User: An aspartate on one of the target's helices meets the very first residue of the binder. What surrounds it?

The target, a thioesterase domain-containing protein from Bacillaceae: MDIIEEFNHFIDESSEQEKEAMKLLLNSLKAKRENTNLTYIASLLQFKTTLLDENLLEMEMPNSPLLDNSLGIVHGGLTATLLDTALGTLASHVPGNKKGAVTVELKVDFLSPGIGEKFICRAEVVHNGRQLVRMEGKVRNEKGNLIASATGTFFKLPE

The starting design, a 93-residue minibinder: NVVNPAGDPRFRRQARRVRIRYYARELEKFEEASEENGSRGRGPEAKELIEMAKKLLRRLSFKFATGESDEEELDEFEDEMERLLRRLARLLR

Computed backbone of the complex, before any changes:
Amino acid sequence: MDIIEEFNHFIDESSEQEKEAMKLLLNSLKAKRENTNLTYIASLLQFKTTLLDENLLEMEMPNSPLLDNSLGIVHGGLTATLLDTALGTLASHVPGNKKGAVTVELKVDFLSPGIGEKFICRAEVVHNGRQLVRMEGKVRNEKGNLIASATGTFFKLPE
Amino acid sequence: NVVNPAGDPRFRRQARRVRIRYYARELEKFEEASEENGSRGRGPEAKELIEMAKKLLRRLSFKFATGESDEEELDEFEDEMERLLRRLARLLR
Repeated sequence: MDIIEEFNHFIDESSEQEKEAMKLLLNSLKAKRENTNLTYIASLLQFKTTLLDENLLEMEMPNSPLLDNSLGIVHGGLTATLLDTALGTLASHVPGNKKGAVTVELKVDFLSPGIGEKFICRAEVVHNGRQLVRMEGKVRNEKGNLIASATGTFFKLPE
Repeated sequence: NVVNPAGDPRFRRQARRVRIRYYARELEKFEEASEENGSRGRGPEAKELIEMAKKLLRRLSFKFATGESDEEELDEFEDEMERLLRRLARLLR
């Protein structure tokens, strides 16, 4: 069965929630096509990033059915993905680093249920060292409720 | 997880603009520190490095704004800026 026939058959039997999810997946692929430098994860989670200064970055992720765990709350792993990506993106652009960064350690405290229309991670540089960048991050919903906090250590990629 | 800064060209341009503003702020701090330092022995050396860094920053800013330089050349200007700022930090600590 070709992929077009398979999609049509699936859609014909789909629930409203499944149709919403498929629309989100299609939109993520369109976004990836328009900006090939995005990762699939970033486009799927619809990350929007603003670099506020050399030590401060915000990354937001809209809520969607793709984020829900079995309780209808944002899956903690996806909250951690937002944190890891935001901190890593900032670490990759600090003064003295244009080669990128890799996560060495990420510790996440899940402080309250991930409820809201969108989630905003504020990432901050704690220490920009020669080889390591120490980072902190907090995730809040649109109402300012603190969902999670994290510390992280990132290794600057060599030349 | 590995984060590669070669991503979105618009974000890369924004990040470079942010770093250029950072260099300007750091030079202002070093200039103030050199004027407030009571030791005249380090003053002329620090002043010379500050003027070198200002000249480099003006060239970097111009080439960034006009688009005359590719990314590799702009990275080289930033590397030299960062070297000068580290020298100033050691001198004025």

Reply: That is Asp84. Beside it, the binder's N-terminal loop pairs with the target strand at Ala101 and Thr103. The binder's first helix lies across the target's Leu51 and His93, and its third reaches Lys98. All structures and binding effects here are computational predictions rather than laboratory measurements. Each variant is compared with the template, the best design so far.

User: What does D8N/R19V/R25M do?

Reply: It is expected to be a much weaker binder, and its position on the target is uncertain. In the template's first helix, Arg19 rests against the target's Lys98 and Arg25 forms a salt bridge with Glu54, while loop residue Asp8 only grazes Asn35. Methionine cannot keep that bridge, which may contribute.

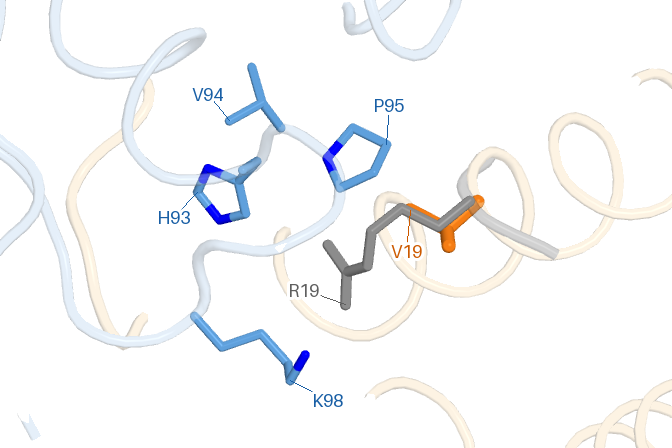
R19V overlaid on the template's pose near His93, Pro95 and Lys98, with the old side chain gray, the new one orange and target residues blue. The close-ups each come from a single predicted structure, whose polar contacts are dashed; only those that persist from model to model count as bonds in the text.

User: And F11A/Y22K?

Reply: Much weaker binding is expected, with no reliable placement. Both replacements remove rings from the first helix: Phe11 nestles among the target's Thr49, Leu51, Thr89 and His93, and Tyr22 lies against Glu54 and Pro95. Alanine probably leaves a gap, though the two losses cannot be separated.

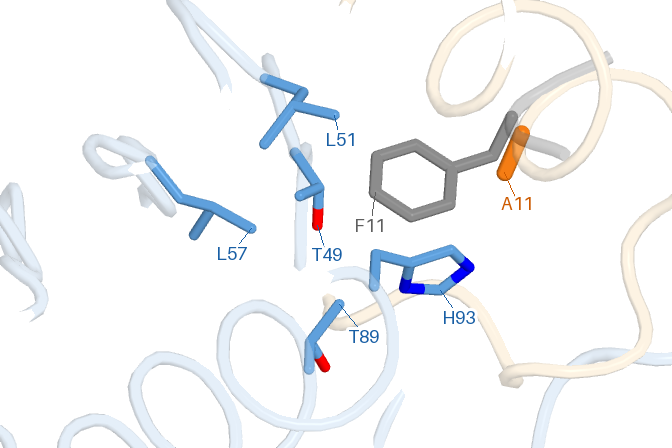
F11A overlaid on the template's pose among Thr49, Leu51, Thr89 and His93.

User: What about A6G/L56V?

Reply: This variant is expected to be a stronger binder and becomes the template. Loop position 6 skims the target's Asn37 before and after, and position 56, in the second helix, has no lasting target contact. The binder's Arg19 shifts from Lys98 to Pro95, and its Pro5 leaves Ser92 and His93. Glycine may let the loop relax, but the contacts do not explain the gain.

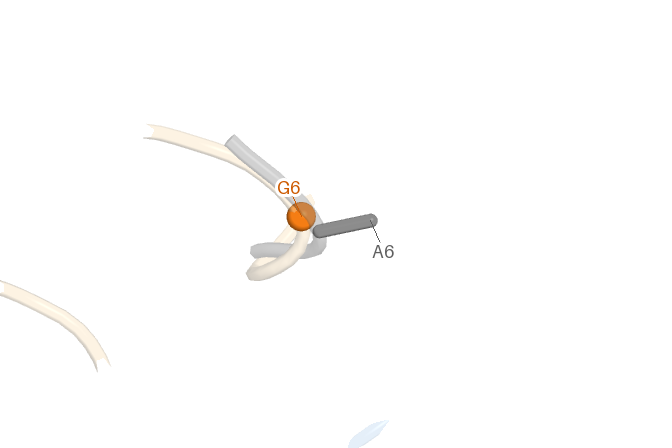
A6G, with no target residue close enough to draw.

User: How does N1S/N4R/A15K fare?

Reply: It is expected to bind far more weakly, and no dependable complex emerges. The template's Asn1 hydrogen-bonds to the target's Asp84 and Thr103, Asn4 brushes Ser92 and Gly100, and Ala15 sits against His93. Lysine may be too long there, and new positive charges could be unwelcome near the target's Lys98 and Lys99.

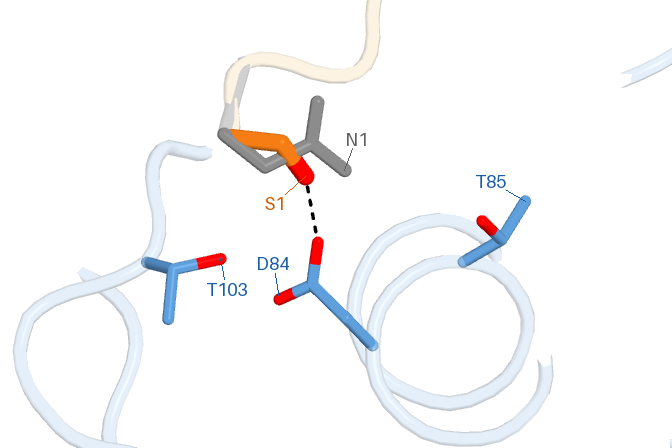
N1S beside Asp84, Thr85 and Thr103.

User: And N1S/V3Y/D8P?

Reply: Predicted binding is about unchanged, so the template stays. Ser1 keeps the hydrogen bonds to the target's Asp84 and Thr103. Val3 touches Gly88, whereas Tyr3 also reaches Asp84, Thr85 and Phe154, hydrogen-bonding to the first two but giving up a backbone bond to Ser92. Pro8 settles against Asn35 and Leu38. Meanwhile the binder's Ala15 and Arg19 lose hold of His93, perhaps cancelling those gains.

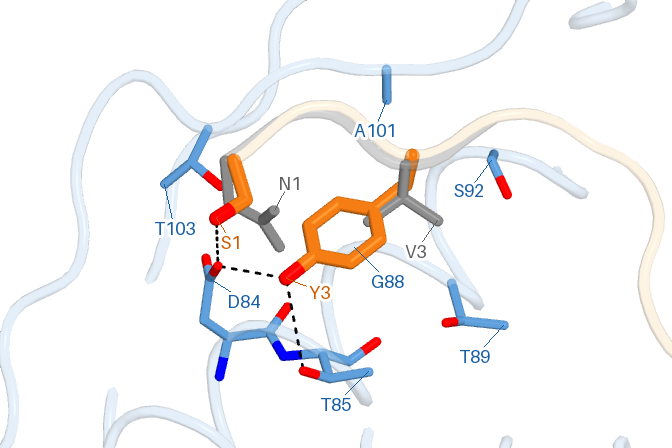
V3Y and N1S near Asp84, Thr85, Gly88 and Thr103.

User: What happens with V3Y/N4L/A15V?

Reply: A stronger binder is expected, and this is the new template. Tyr3 again lays its ring against the target's Gly88 and Phe154 and hydrogen-bonds to Asp84 and Thr85. Val15 touches both Leu51 and His93, where alanine reaches only His93, while Leu4 makes just glancing contacts. The binder's Gly6 and Arg10 gain hydrogen bonds to His93 and Thr49, although Gly7 and Arg19 lose theirs. Tyrosine brings no net gain in the previous variant, so its companions probably matter.

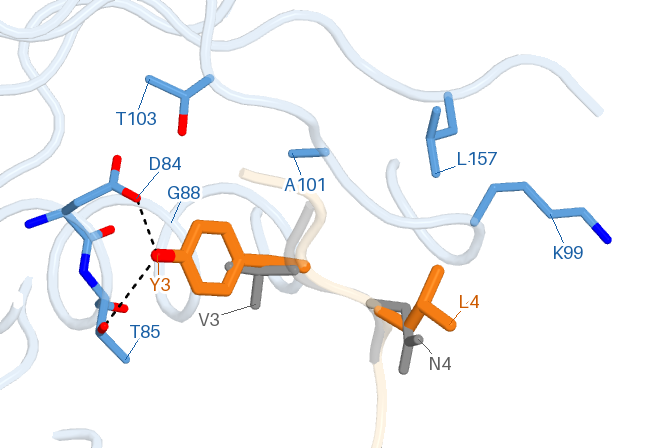
V3Y and N4L with Asp84, Thr85, Gly88, Lys99 and Leu157.

User: What of Y3D/D8M/V18L?

Reply: The expectation is a much weaker binder with no clear docking position. Aspartate removes the Tyr3 ring and would bring a negative charge toward the target's Asp84, a plausible penalty. Val18 already fits against Leu51, Asp53 and Glu54, where leucine might crowd. Asp8 has little contact to lose.

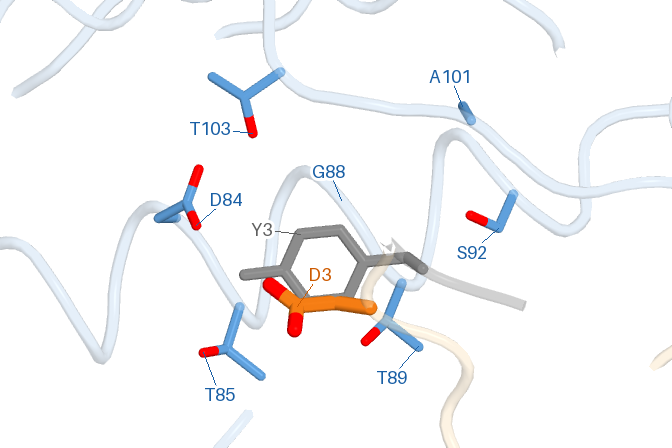
Y3D near Asp84, Thr85 and Gly88.

User: And N1V/V15I/D79E?

Reply: This one is expected to be a weaker binder. Val1 keeps the backbone bonds to the target's Thr103 but offers Asp84 only a nonpolar surface. Ile15 touches the same residues as valine. In the third helix, Asp79's salt bridge with Lys98 fades to a faint contact with Glu79, so the same charge on a longer side chain seems insufficient. The binder's Arg10 also loses its bond to Thr49.

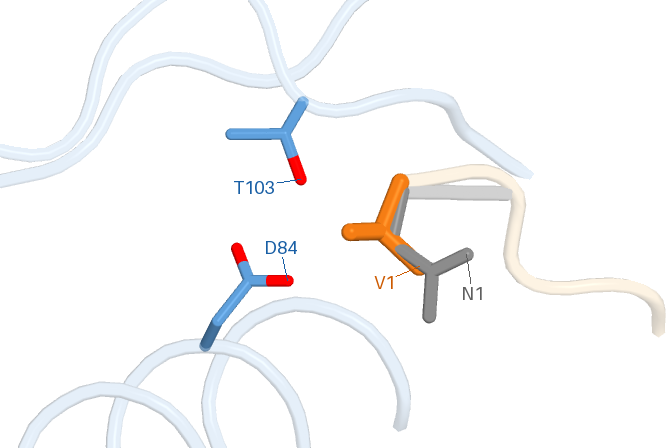
N1V beside Asp84 and Thr103.

User: What does D8P/P44A/M52E change?

Reply: It is expected to bind about as well as the template, which stays. Pro8 lies against the target's Asn35 and Leu38, where aspartate hardly reaches Asn35. Positions 44 and 52, in the second helix, have no steady target contact either way. An added contact evidently need not improve the prediction.

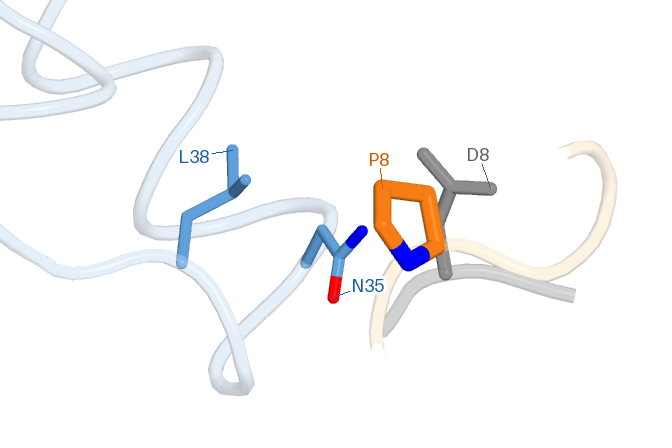
D8P next to Asn35 and Leu38.

User: How about Y3W/P5M/E82Y?

Reply: A far weaker binder is expected. Trp3 still contacts the target's Asp84 and Thr85, but loses Gly88, Phe154 and the backbone pairing with Ala101. Met5 moves to Thr89, abandoning proline's place against His93 and Lys98 to Gly100, and Asn1 loses its backbone pairing with Thr103. The larger side chains seem to pull the loop off the strand, which Tyr82's closer contact with Gly96 does not offset.

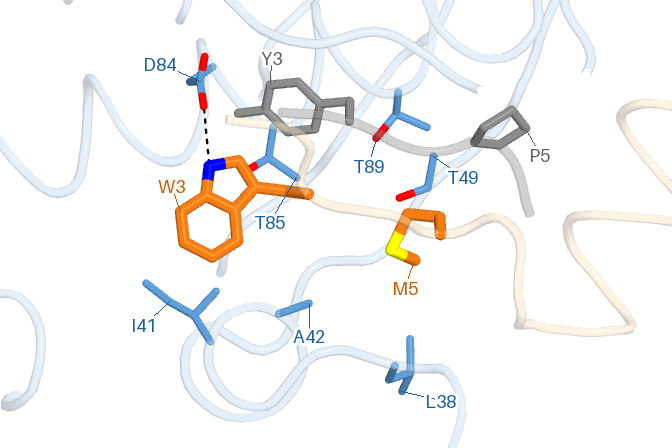
Y3W and P5M, with the old binder overlaid on the new pose, near Asp84, Thr85 and Thr89.

User: And N1S/E78M/E82D?

Reply: It is expected to be a stronger binder and takes over as the template. Ser1 hydrogen-bonds to the target's Asp84, which Asn1 does not do in the outgoing template. Met78 gives up glutamate's salt bridge with Lys98, but Asp82 forms one where Glu82 is only marginally in contact. The binder's Arg25 adds a bridge to Asp53, and Gly7 and Arg19 regain hydrogen bonds to Asn37 and His93. No single replacement can take the credit.

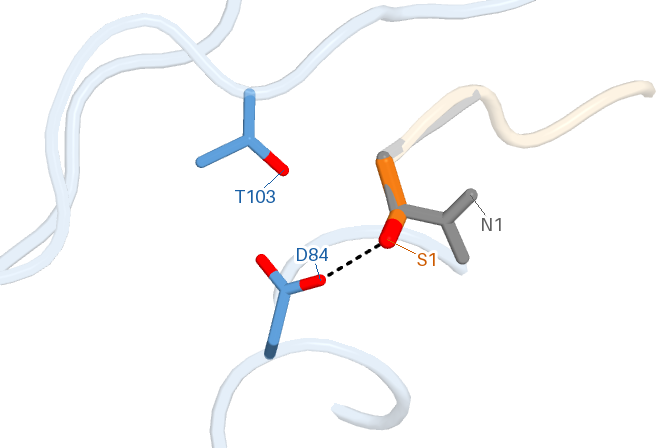
N1S with Asp84 and Thr103.

User: What about Y3N/P5V/R25F?

Reply: Binding is expected to be much weaker, and the binder cannot be placed with confidence. Asparagine lacks the ring and reach that Tyr3 brings to the target's Asp84 and Phe154. Valine removes Pro5's rigidity beside Lys99 and Gly100, and phenylalanine cannot form Arg25's salt bridges with Asp53 and Glu54. Any of these could contribute.

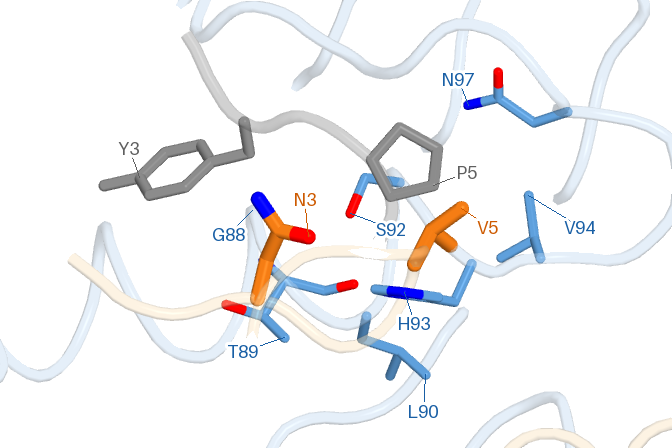
Y3N and P5V overlaid on the template's pose near Gly88, Thr89, Ser92 and His93.

User: And Y3L/D8S/R25S?

Reply: This too is expected to be a much weaker binder, with an unresolved binding mode. Leucine cannot make Tyr3's side-chain hydrogen bonds, and serine removes Arg25's charge opposite the target's Asp53 and Glu54. Those losses seem likelier causes than replacing Asp8, which scarcely meets Asn35.

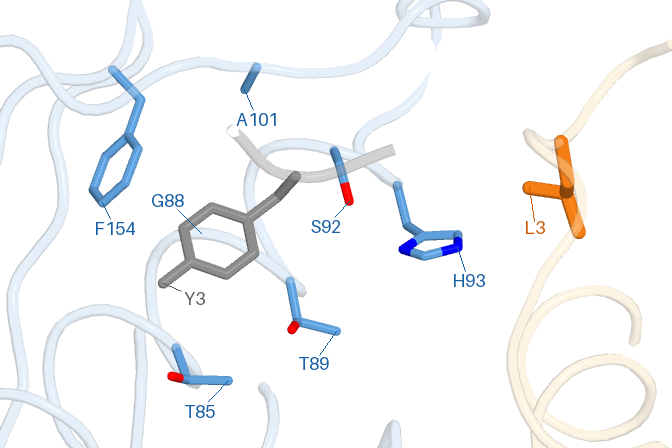
Y3L overlaid on the template's pose near Thr85, Gly88 and Phe154.

User: What comes of S1N/Y3F/S69A?

Reply: Weaker binding is expected. Phe3 preserves tyrosine's ring contacts and backbone pairing, but without the hydroxyl it loses the hydrogen bonds to the target's Asp84 and Thr85. Asn1 also drops serine's bond to Asp84, and the binder's Gln14 slips off Thr50. Loop position 69 stays clear of the target. The polar contacts around Asp84 therefore appear to matter.

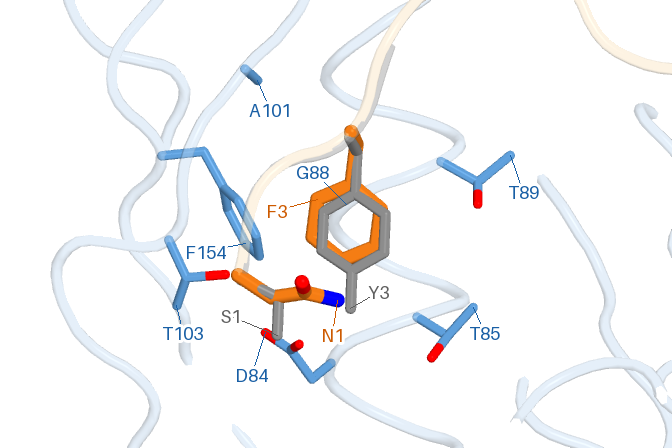
Y3F and S1N near Asp84, Thr85, Thr103 and Phe154.

User: How does P5R/Q14R/V15I do?

Reply: It is expected to be a far weaker binder, without a trustworthy pose. Arginine at position 5 would put a positive charge near the target's Lys98 and Lys99. The template's Gln14 touches Thr50 and hydrogen-bonds to Leu51's backbone, a fit that arginine may disturb. Isoleucine keeps valine's contacts in an earlier variant, so the arginines are likelier causes.

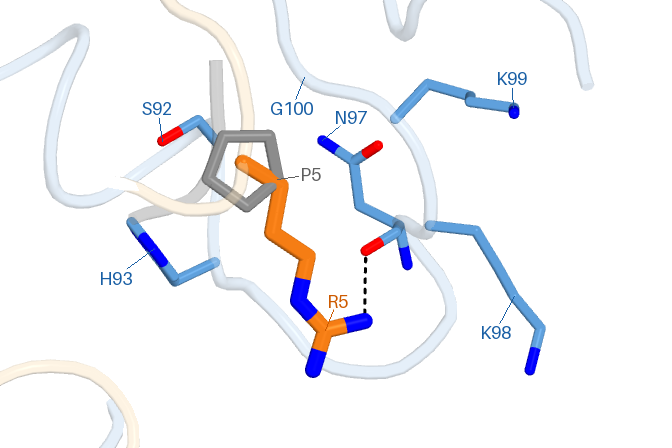
P5R near His93, Lys98, Lys99 and Gly100.

User: And S1N/Y3V?

Reply: Restoring these starting residues is expected to give a weaker binder. Asn1 hydrogen-bonds to the target's Asp84 this time, as serine does. Val3 keeps the Ala101 pairing and touches Gly88 and Thr89, but cannot reach Asp84, Thr85 or Phe154. That points to tyrosine's loss as the main cost, although it is not isolated.

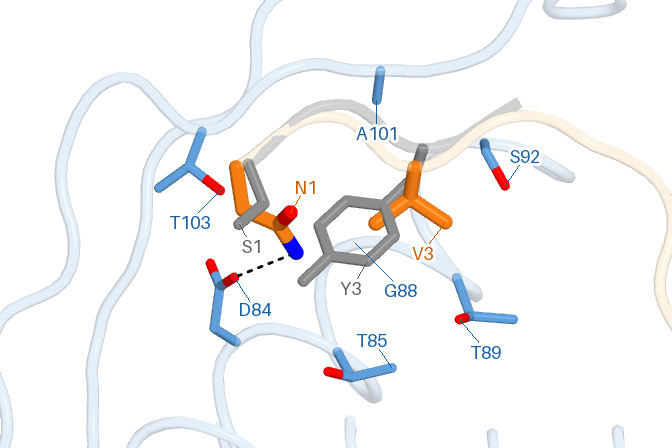
Y3V and S1N near Asp84, Thr85, Gly88 and Thr103.

User: Which design comes out best?

Reply: The template carrying N1S/V3Y/N4L/A6G/A15V/L56V/E78M/E82D. It is expected to be a much stronger binder than the start, and its interface is predicted with confidence.

Its sequence: SVYLPGGDPRFRRQVRRVRIRYYARELEKFEEASEENGSRGRGPEAKELIEMAKKVLRRLSFKFATGESDEEELDEFMDEMDRLLRRLARLLR

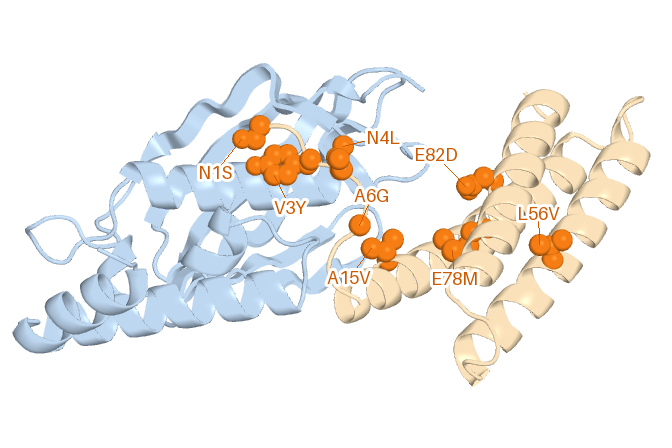
The final complex, with the target pale blue, the binder pale orange and side chains that differ from the start as orange spheres.

User: What does this target want from a binder?

Reply: The predictions favor an N-terminal loop whose backbone pairs with the target's Ala101 and Thr103. Binder position 1 suits a small hydrogen-bond donor such as serine, facing Asp84. Position 3 suits tyrosine, with its ring against Gly88 and Phe154 and its hydroxyl toward Asp84 and Thr85. Proline and glycine follow at 5 and 6.

Along the first helix, they favor Phe11 and the compact Val15 and Val18 around the target's Leu51, Gln14 bonding to that residue's backbone, and Tyr22 against Pro95. Charges should be complementary: Arg25 opposite the target's Asp53 and Glu54, and Asp79 and Asp82 opposite Lys98.

Because replacements come in groups, what to avoid is an inference: swapping out Tyr3 or Pro5, removing the rings at 11 and 22, neutralizing Arg25, or adding positive charge near the target's Lys98 and Lys99. Extra contact at binder position 8 brings no predicted benefit.